User: How does a small helical binder cover a site where greasy methionine, isoleucine and phenylalanine side chains lie among serines and charged lysines? The target is a peroxiredoxin-like protein from Planctomycetia, and the binder has 63 residues.

Target: MSDSNGNVVIILTAGKADNGKNATMAFSCGVSSLAIAKPTVIFLTSDGAVWGFDGSALGIAVQGFPPLEALIENYLQEGGRIILCSVCSRTCSAGKPSDMYPTKTLSGIEIGGFATVLDLAIGGTTISF

Starting binder: SEEEFLEIFLEGMKALQDKQLRKAAKEPGVTEEMLEEMRQYFANMRKGEAEMFREIMEEKRNN

A model of the two together, with the target as the first chain:
């Protein structure tokens, strides 16, 4: 049946290759779902792990949307959760596939794995970017 | 479903935009004509956002 726990789970797998198109939509969807009081998590995995690092969104602005940096800030300010995949963060660094630069994670994010996200996704609404 | 998620996305965008309209309506000098122009602008934005959402979903299905 269509009973749900009201959770919105957004899985963001896309990195910088599309100039932030998928990330911009993901965080815009996140801000939107929070505006109608849905508990929301954005899970950063695969190439999407790049967004969990400070400064990653700088200079990214998709036509018709606010700058990505502003979307992320607004998302967090409104109580949105960001979970950075711990495995992906160690193996997929900002700008280098085999390296992890010593960079600061984005303030206010959580480090976690798929199990945490799975619990939230059961009975919720999930989408991948 | 993607359609279900899109409905949530657009509902939320409208809620944010309606909040901005209510704030604008409280400002001195804001006319009903100005508010109607803002409503049209917001409606066009939601159409554009829906189009990009669908484009992204289509691209994912084709890749």
């Amino acid at each position: 049946m269509s009973d749900s726990n009201g959770n919105v789970v957004i899985i963001l797998t896309a990195g910088k290759a599309d100039n932030g198109k998928n990330a911009t939509m993901a965080f815009s969807c996140g801000v939107s779902s929070l505006a109608i009081a849905k508990p929301t998590v954005i899970f950063l995995t695969s190439d999407g792990a790049v967004w969990g690092f400070d400064g990653s969104a700088l200079g990214i602005a998709v036509q018709g949307f606010p700058p990505l940096e502003a979307l992320i800030e607004n998302y967090l300010q409104e109580g949105g959760r960001i979970i950075l995949c711990s495995v992906c963060s160690r193996t997929c660094s900002a700008g280098k596939p085999s390296d992890m630069y010593p960079t600061k994670t984005l303030s206010g994010i959580e480090i976690g794995g798929f199990a945490t996200v799975l619990d939230l996704a059961i009975g919720g609404t999930t989408i991948s970017f | 479903s993607e359609e279900e998620f899109l409905e949530i996305f657009l509902e939320g965008m409208k809620a944010l935009q309606d909040k901005q309209l209510r704030k604008a309506a409280k400002e001195p000098g804001v006319t009903e004509e100005m508010l109607e122009e803002m409503r049209q602008y917001f409606a066009n934005m939601r159409k554009g956002e829906a189009e990009m959402f669908r484009e992204i979903m289509e691209e994912k299905r084709n890749n």

Model: It has to bury nonpolar surface while leaving polar groups with partners or water. Here, binder helix 1 lies along target S32, A35 and I36, while helix 2 covers target M25 and F129 and forms salt bridges with target K21. Every structure and outcome in this discussion comes from computational prediction, not measurement.

User: Binder E49, in helix 2, rests against target F65. What does the swap E49M do?

Model: The mutant ranks lower, so the starting design stays. The methionine reaches target M25 and C29, while binder F5 loses target C29 and binder F9 loses target M25 and S28. It may be competing with helix 1 for the same surface.

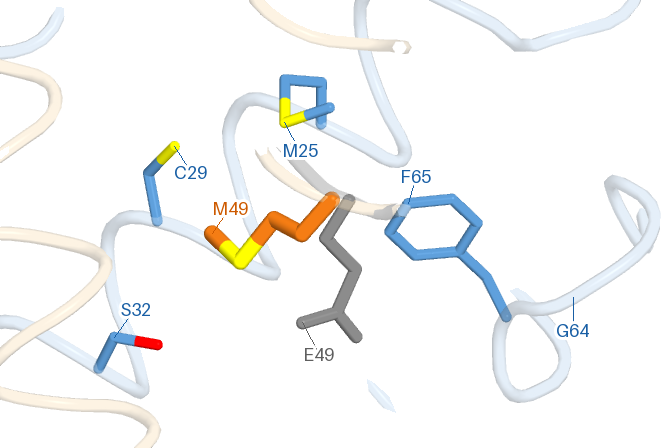
E49M near target M25, C29 and F65, with the old side chain gray, the new one orange and the target blue. In every panel, a dashed line is a polar contact in that particular model; the text counts only contacts that most of the models share.

User: What about E4Q, M52I, I56V and K60R together? Binder E4 grazes target T125, binder M52 and I56 share target K21 and M25, and binder K60 hydrogen-bonds to target N22.

Model: The modelled interaction gets much weaker, and the set is dropped. Binder I52 loses target K21 and V62, binder V56 loses target N22 and M25, and the arginine bonds to the backbone of target S128 and F129 instead. Thinner packing is a plausible cause, though no swap is isolated.

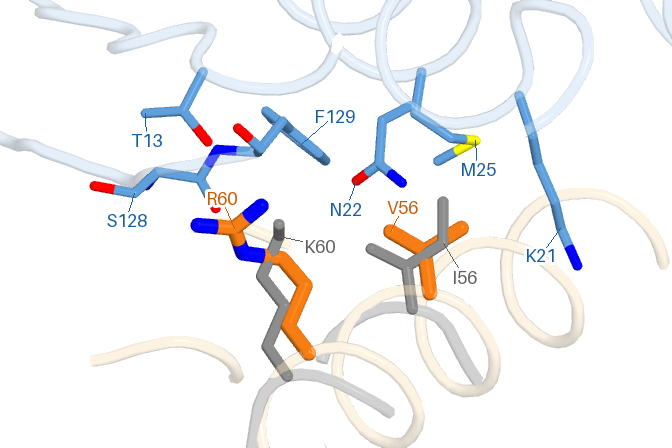
I56V and K60R beside target N22, M25, S128 and F129.

User: And E2N, I8K and K60E? Binder E2 skims target I127, binder I8 lies on target K38 and T125, and binder K60 meets target N22 and F129.

Model: This mutant is far inferior by the score, with no reliable bound arrangement. A lysine beside target K38 could be repelled, but the charge reversal at binder position 60 may also matter.

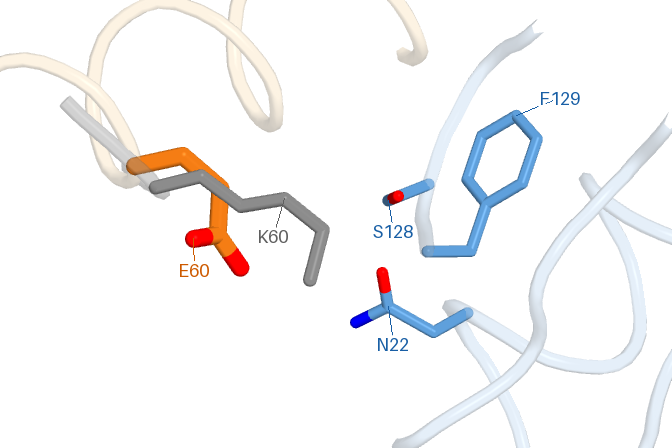
K60E laid onto the earlier pose, by target N22, S128 and F129.

User: How do F5M, F9L, K11 in place of E11 (E11K) and L16I fare in helix 1? Both phenylalanines touch the patch around target C29, binder E11 touches target I36, and binder L16 touches target A35.

Model: They are predicted to be advantageous, and all four enter the best design so far. Binder M5 keeps target V8, C29 and I127, and binder L9 keeps target S28, C29 and a backbone hydrogen bond to S32. The other two keep their partners, and binder I8 gains target I36. Smaller side chains may let the helix settle better, but the credit belongs to the group.

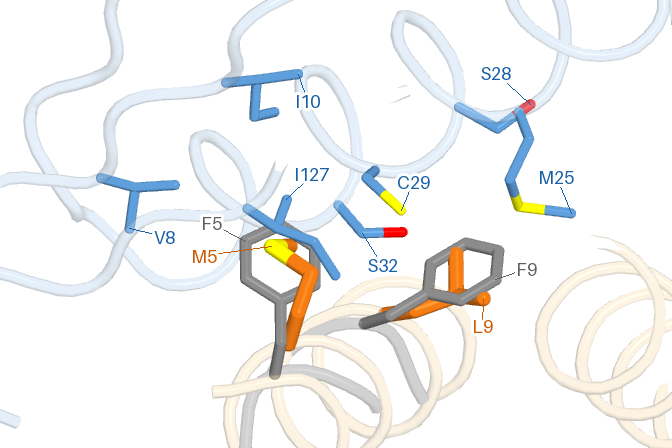
F5M and F9L against target V8, S28, C29 and I127.

User: From there, what of E4K, F53V and M57L? Binder E4 is just within reach of target T125. Binder F53 and M57 share target I127 and F129, and the ring also covers target M25 and C29.

Model: The mutant ranks far lower and has no dependable placement. Valine probably cannot fill the ring's space, although the accompanying swaps could contribute.

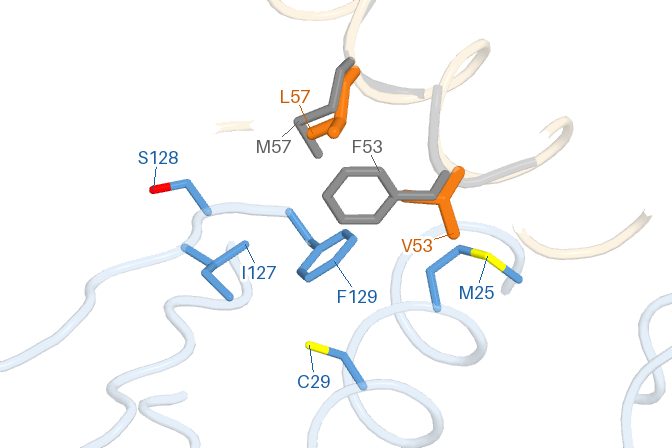
F53V and M57L with target M25, C29, I127 and F129.

User: Binder G12 lightly brushes target S32, A35 and I36. What happens with G12A alone?

Model: It is predicted to be severely damaging, leaving no trustworthy complex. The helices likely approach so closely here that even a methyl group does not fit.

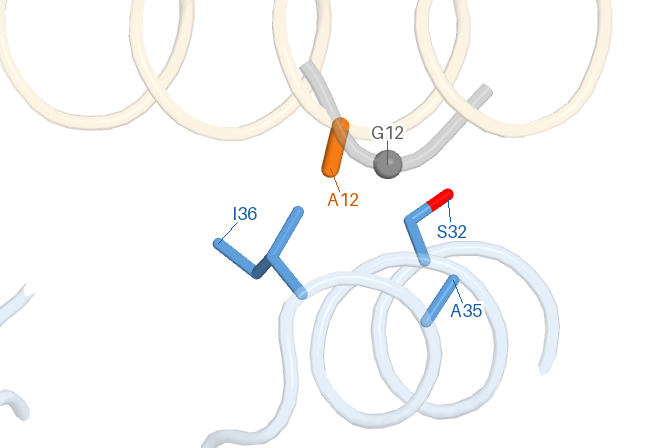
G12A facing target S32, A35 and I36.

User: Suppose G12D comes with E4D, L9M and K11L, whose old side chains meet target T125, C29 and I36 respectively?

Model: That falls far below the best design so far, and its position on the target is uncertain. Aspartate may crowd the same gap as alanine, though four swaps cannot be separated.

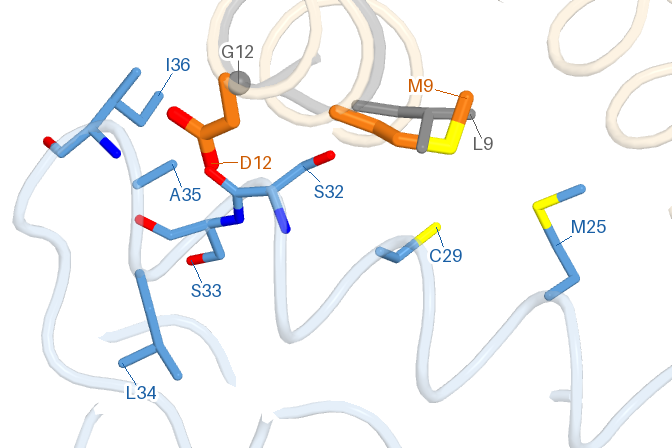
L9M and G12D overlaid on the earlier pose, near target C29, S32 and I36.

User: Binder M13 now makes just a backbone hydrogen bond to target S32. What does M13A do?

Model: It ranks higher and is carried forward. The hydrogen bond remains, and binder L9 gains target M25. Alanine favors helices, and removing the long side chain may give the nearby leucine room to settle.

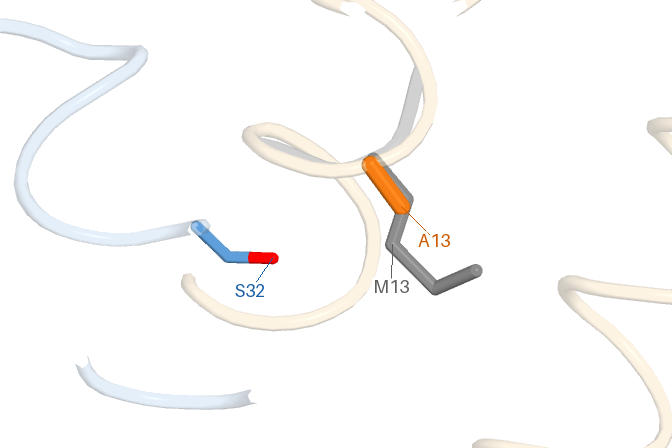
M13A beside target S32.

User: Binder I56 sits among target K21, N22, M25 and F129. How about I56E?

Model: The modelled interaction becomes far weaker, with no convincing pose. Burying a carboxylate against target M25 and F129 probably costs more than pairing with the lysine could repay.

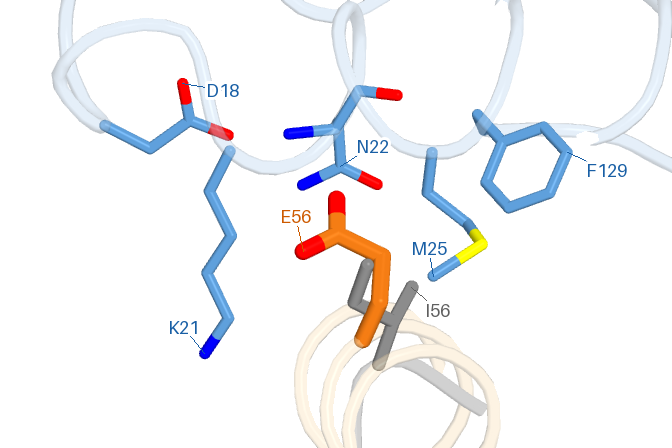
I56E placed on the earlier pose, among target K21, N22, M25 and F129.

User: And M52L, where the methionine touches target K21, M25, V62 and F65?

Model: It is predicted to be tolerated, ranking about level, so the best design so far is unchanged. Leucine loses target V62 but keeps the others, which suggests that this contact is dispensable.

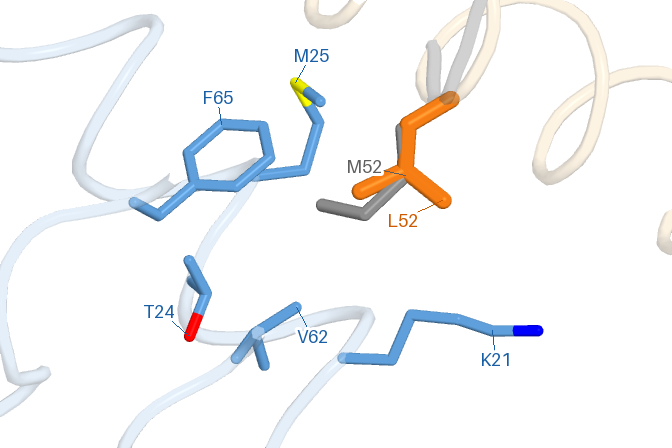
M52L with target K21, M25, V62 and F65.

User: What if M52L comes with S1G and G48I? Binder S1 only grazes target T125 and T126, as binder G48 does target F65.

Model: This combination is superior by the score, and all three swaps are kept. The leucine packs as it does alone, binder I48 still only brushes target F65, and binder G1 adds a faint touch on target I127. Since M52L alone is neutral, the gain seems to need at least one of the others, but the contacts do not explain it.

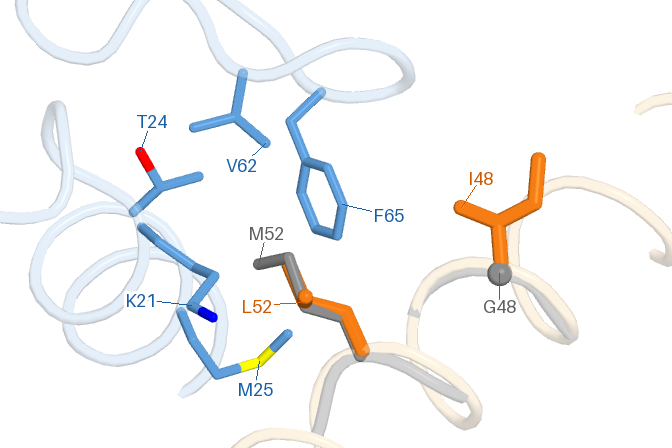
M52L and G48I near target K21, M25 and F65.

User: How about L9I, A13R, A15K and I16K? Binder L9 covers target M25, S28 and C29, binder A13 bonds to target S32, and binder A15 and I16 border target A35.

Model: The set ranks far lower, and no binding position is clear. Long, charged side chains may suit this snug, uncharged stretch poorly, and isoleucine's different branching could also interfere.

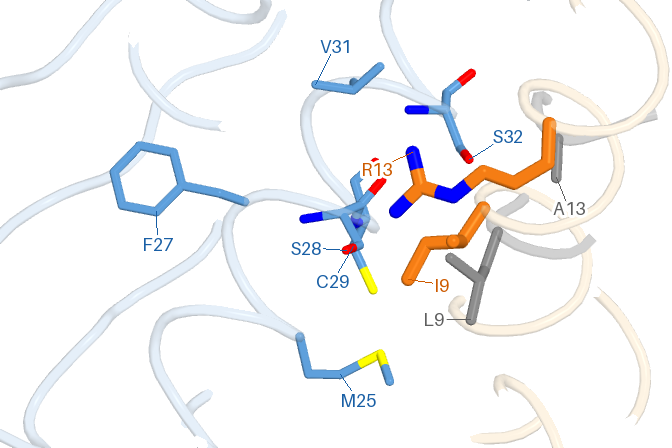
L9I and A13R superimposed on the earlier pose, by target M25, S28, C29 and S32.

User: What about I8D, E49L, M57Y and E59R? Binder I8 contacts target S33, I36, K38 and T125. The others meet target F65, F129 and K21 respectively, the last through a salt bridge.

Model: They are predicted to be highly damaging, and the complex is unresolved. Putting charge in a packed position and facing target K21 with arginine are both plausible causes.

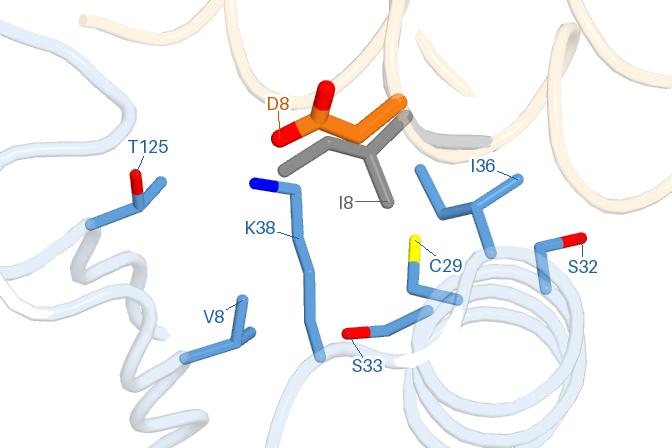
I8D on the earlier pose, amid target S33, I36, K38 and T125.

User: With binder E49 still on target F65, what does E49Q do?

Model: The ranking hardly moves, and the swap is not adopted. Glutamine stays on target F65 and adds a hydrogen bond to the backbone of target G64, so the negative charge appears unnecessary.

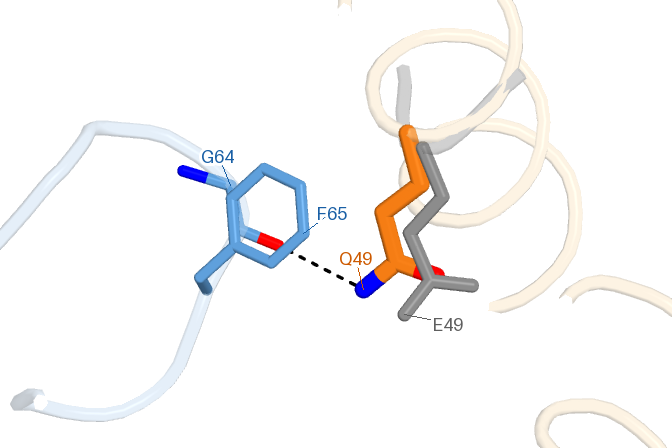
E49Q next to target G64 and F65.

User: And E4N, I8A and E49K? Binder E4 now rests on target S2 and T125, binder I8 on the patch around target I36, and binder E49 on target F65.

Model: The mutant is much inferior by the score and lacks a reliable pose. Alanine may leave a hollow at binder position 8, though its share of the loss is unknown.

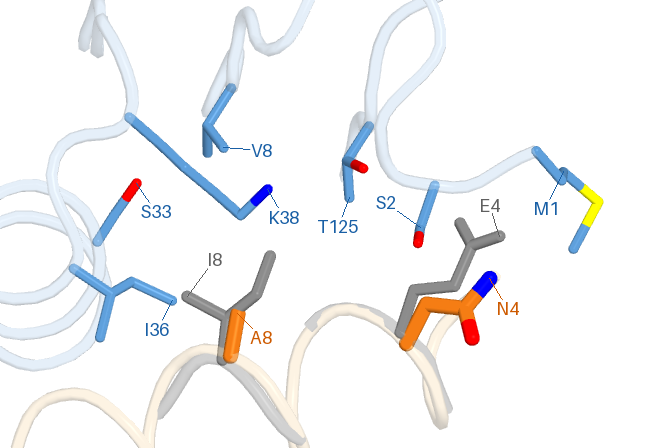
I8A and E4N mapped onto the earlier pose, near target S2, I36, K38 and T125.

User: What happens with G1R, L9Q and I56V? Binder G1 skims target T125 to I127, while binder L9 and I56 both lie against target M25.

Model: The modelled interaction weakens greatly, with no well-defined complex. Glutamine brings polarity to a greasy patch, and valine shortens a packed side chain. Both mutants containing I56V fare badly, but neither isolates it.

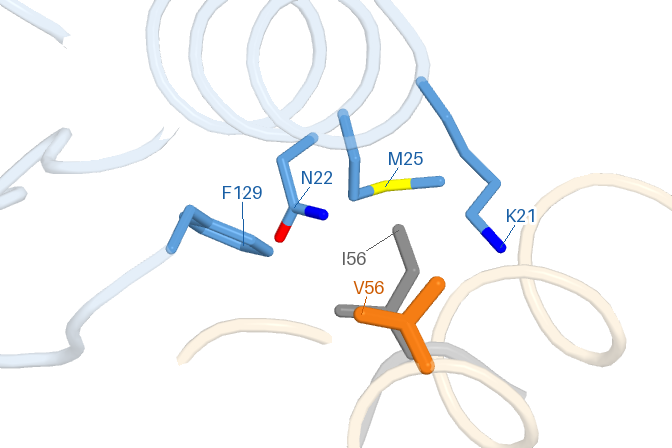
I56V set on the earlier pose, with target K21, N22, M25 and F129.

User: Which design is best overall, and what does this target want?

Model: The best carries S1G, F5M, F9L, E11K, M13A, L16I, G48I and M52L. It ranks far above the start, with a confidently predicted interface.

Final binder: GEEEMLEILLKGAKAIQDKQLRKAAKEPGVTEEMLEEMRQYFANMRKIEAELFREIMEEKRNN

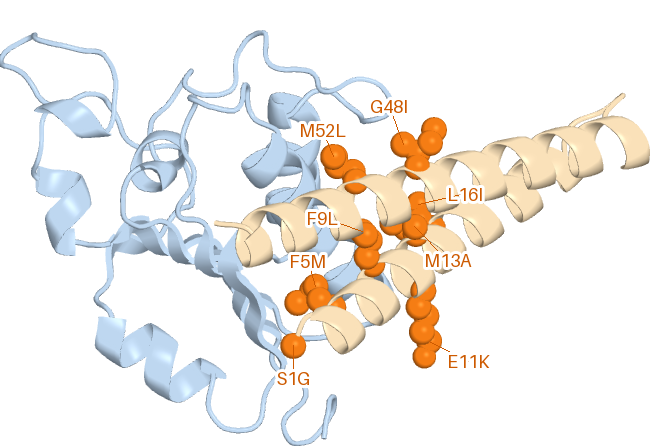
The final complex, with the target pale blue, the binder pale orange and changed side chains as orange spheres.

In binder helix 1, the predictions favor medium-sized nonpolar side chains at 5, 8, 9 and 16, with glycine at 12 and alanine at 13. In helix 2, they favor leucine or methionine at 52, along with F53, I56 and M57, covering the surface around target M25 and F129. Binder E55 and E59 pair with target K21, binder K60 lies on target F129, and binder position 49 accepts glutamate or glutamine.

Single swaps argue against enlarging binder G12, putting glutamate at 56 or placing methionine at 49. Less directly, the combined swaps caution against shrinking binder positions 8, 53 and 56, or adding charge at 8, 13 and 16.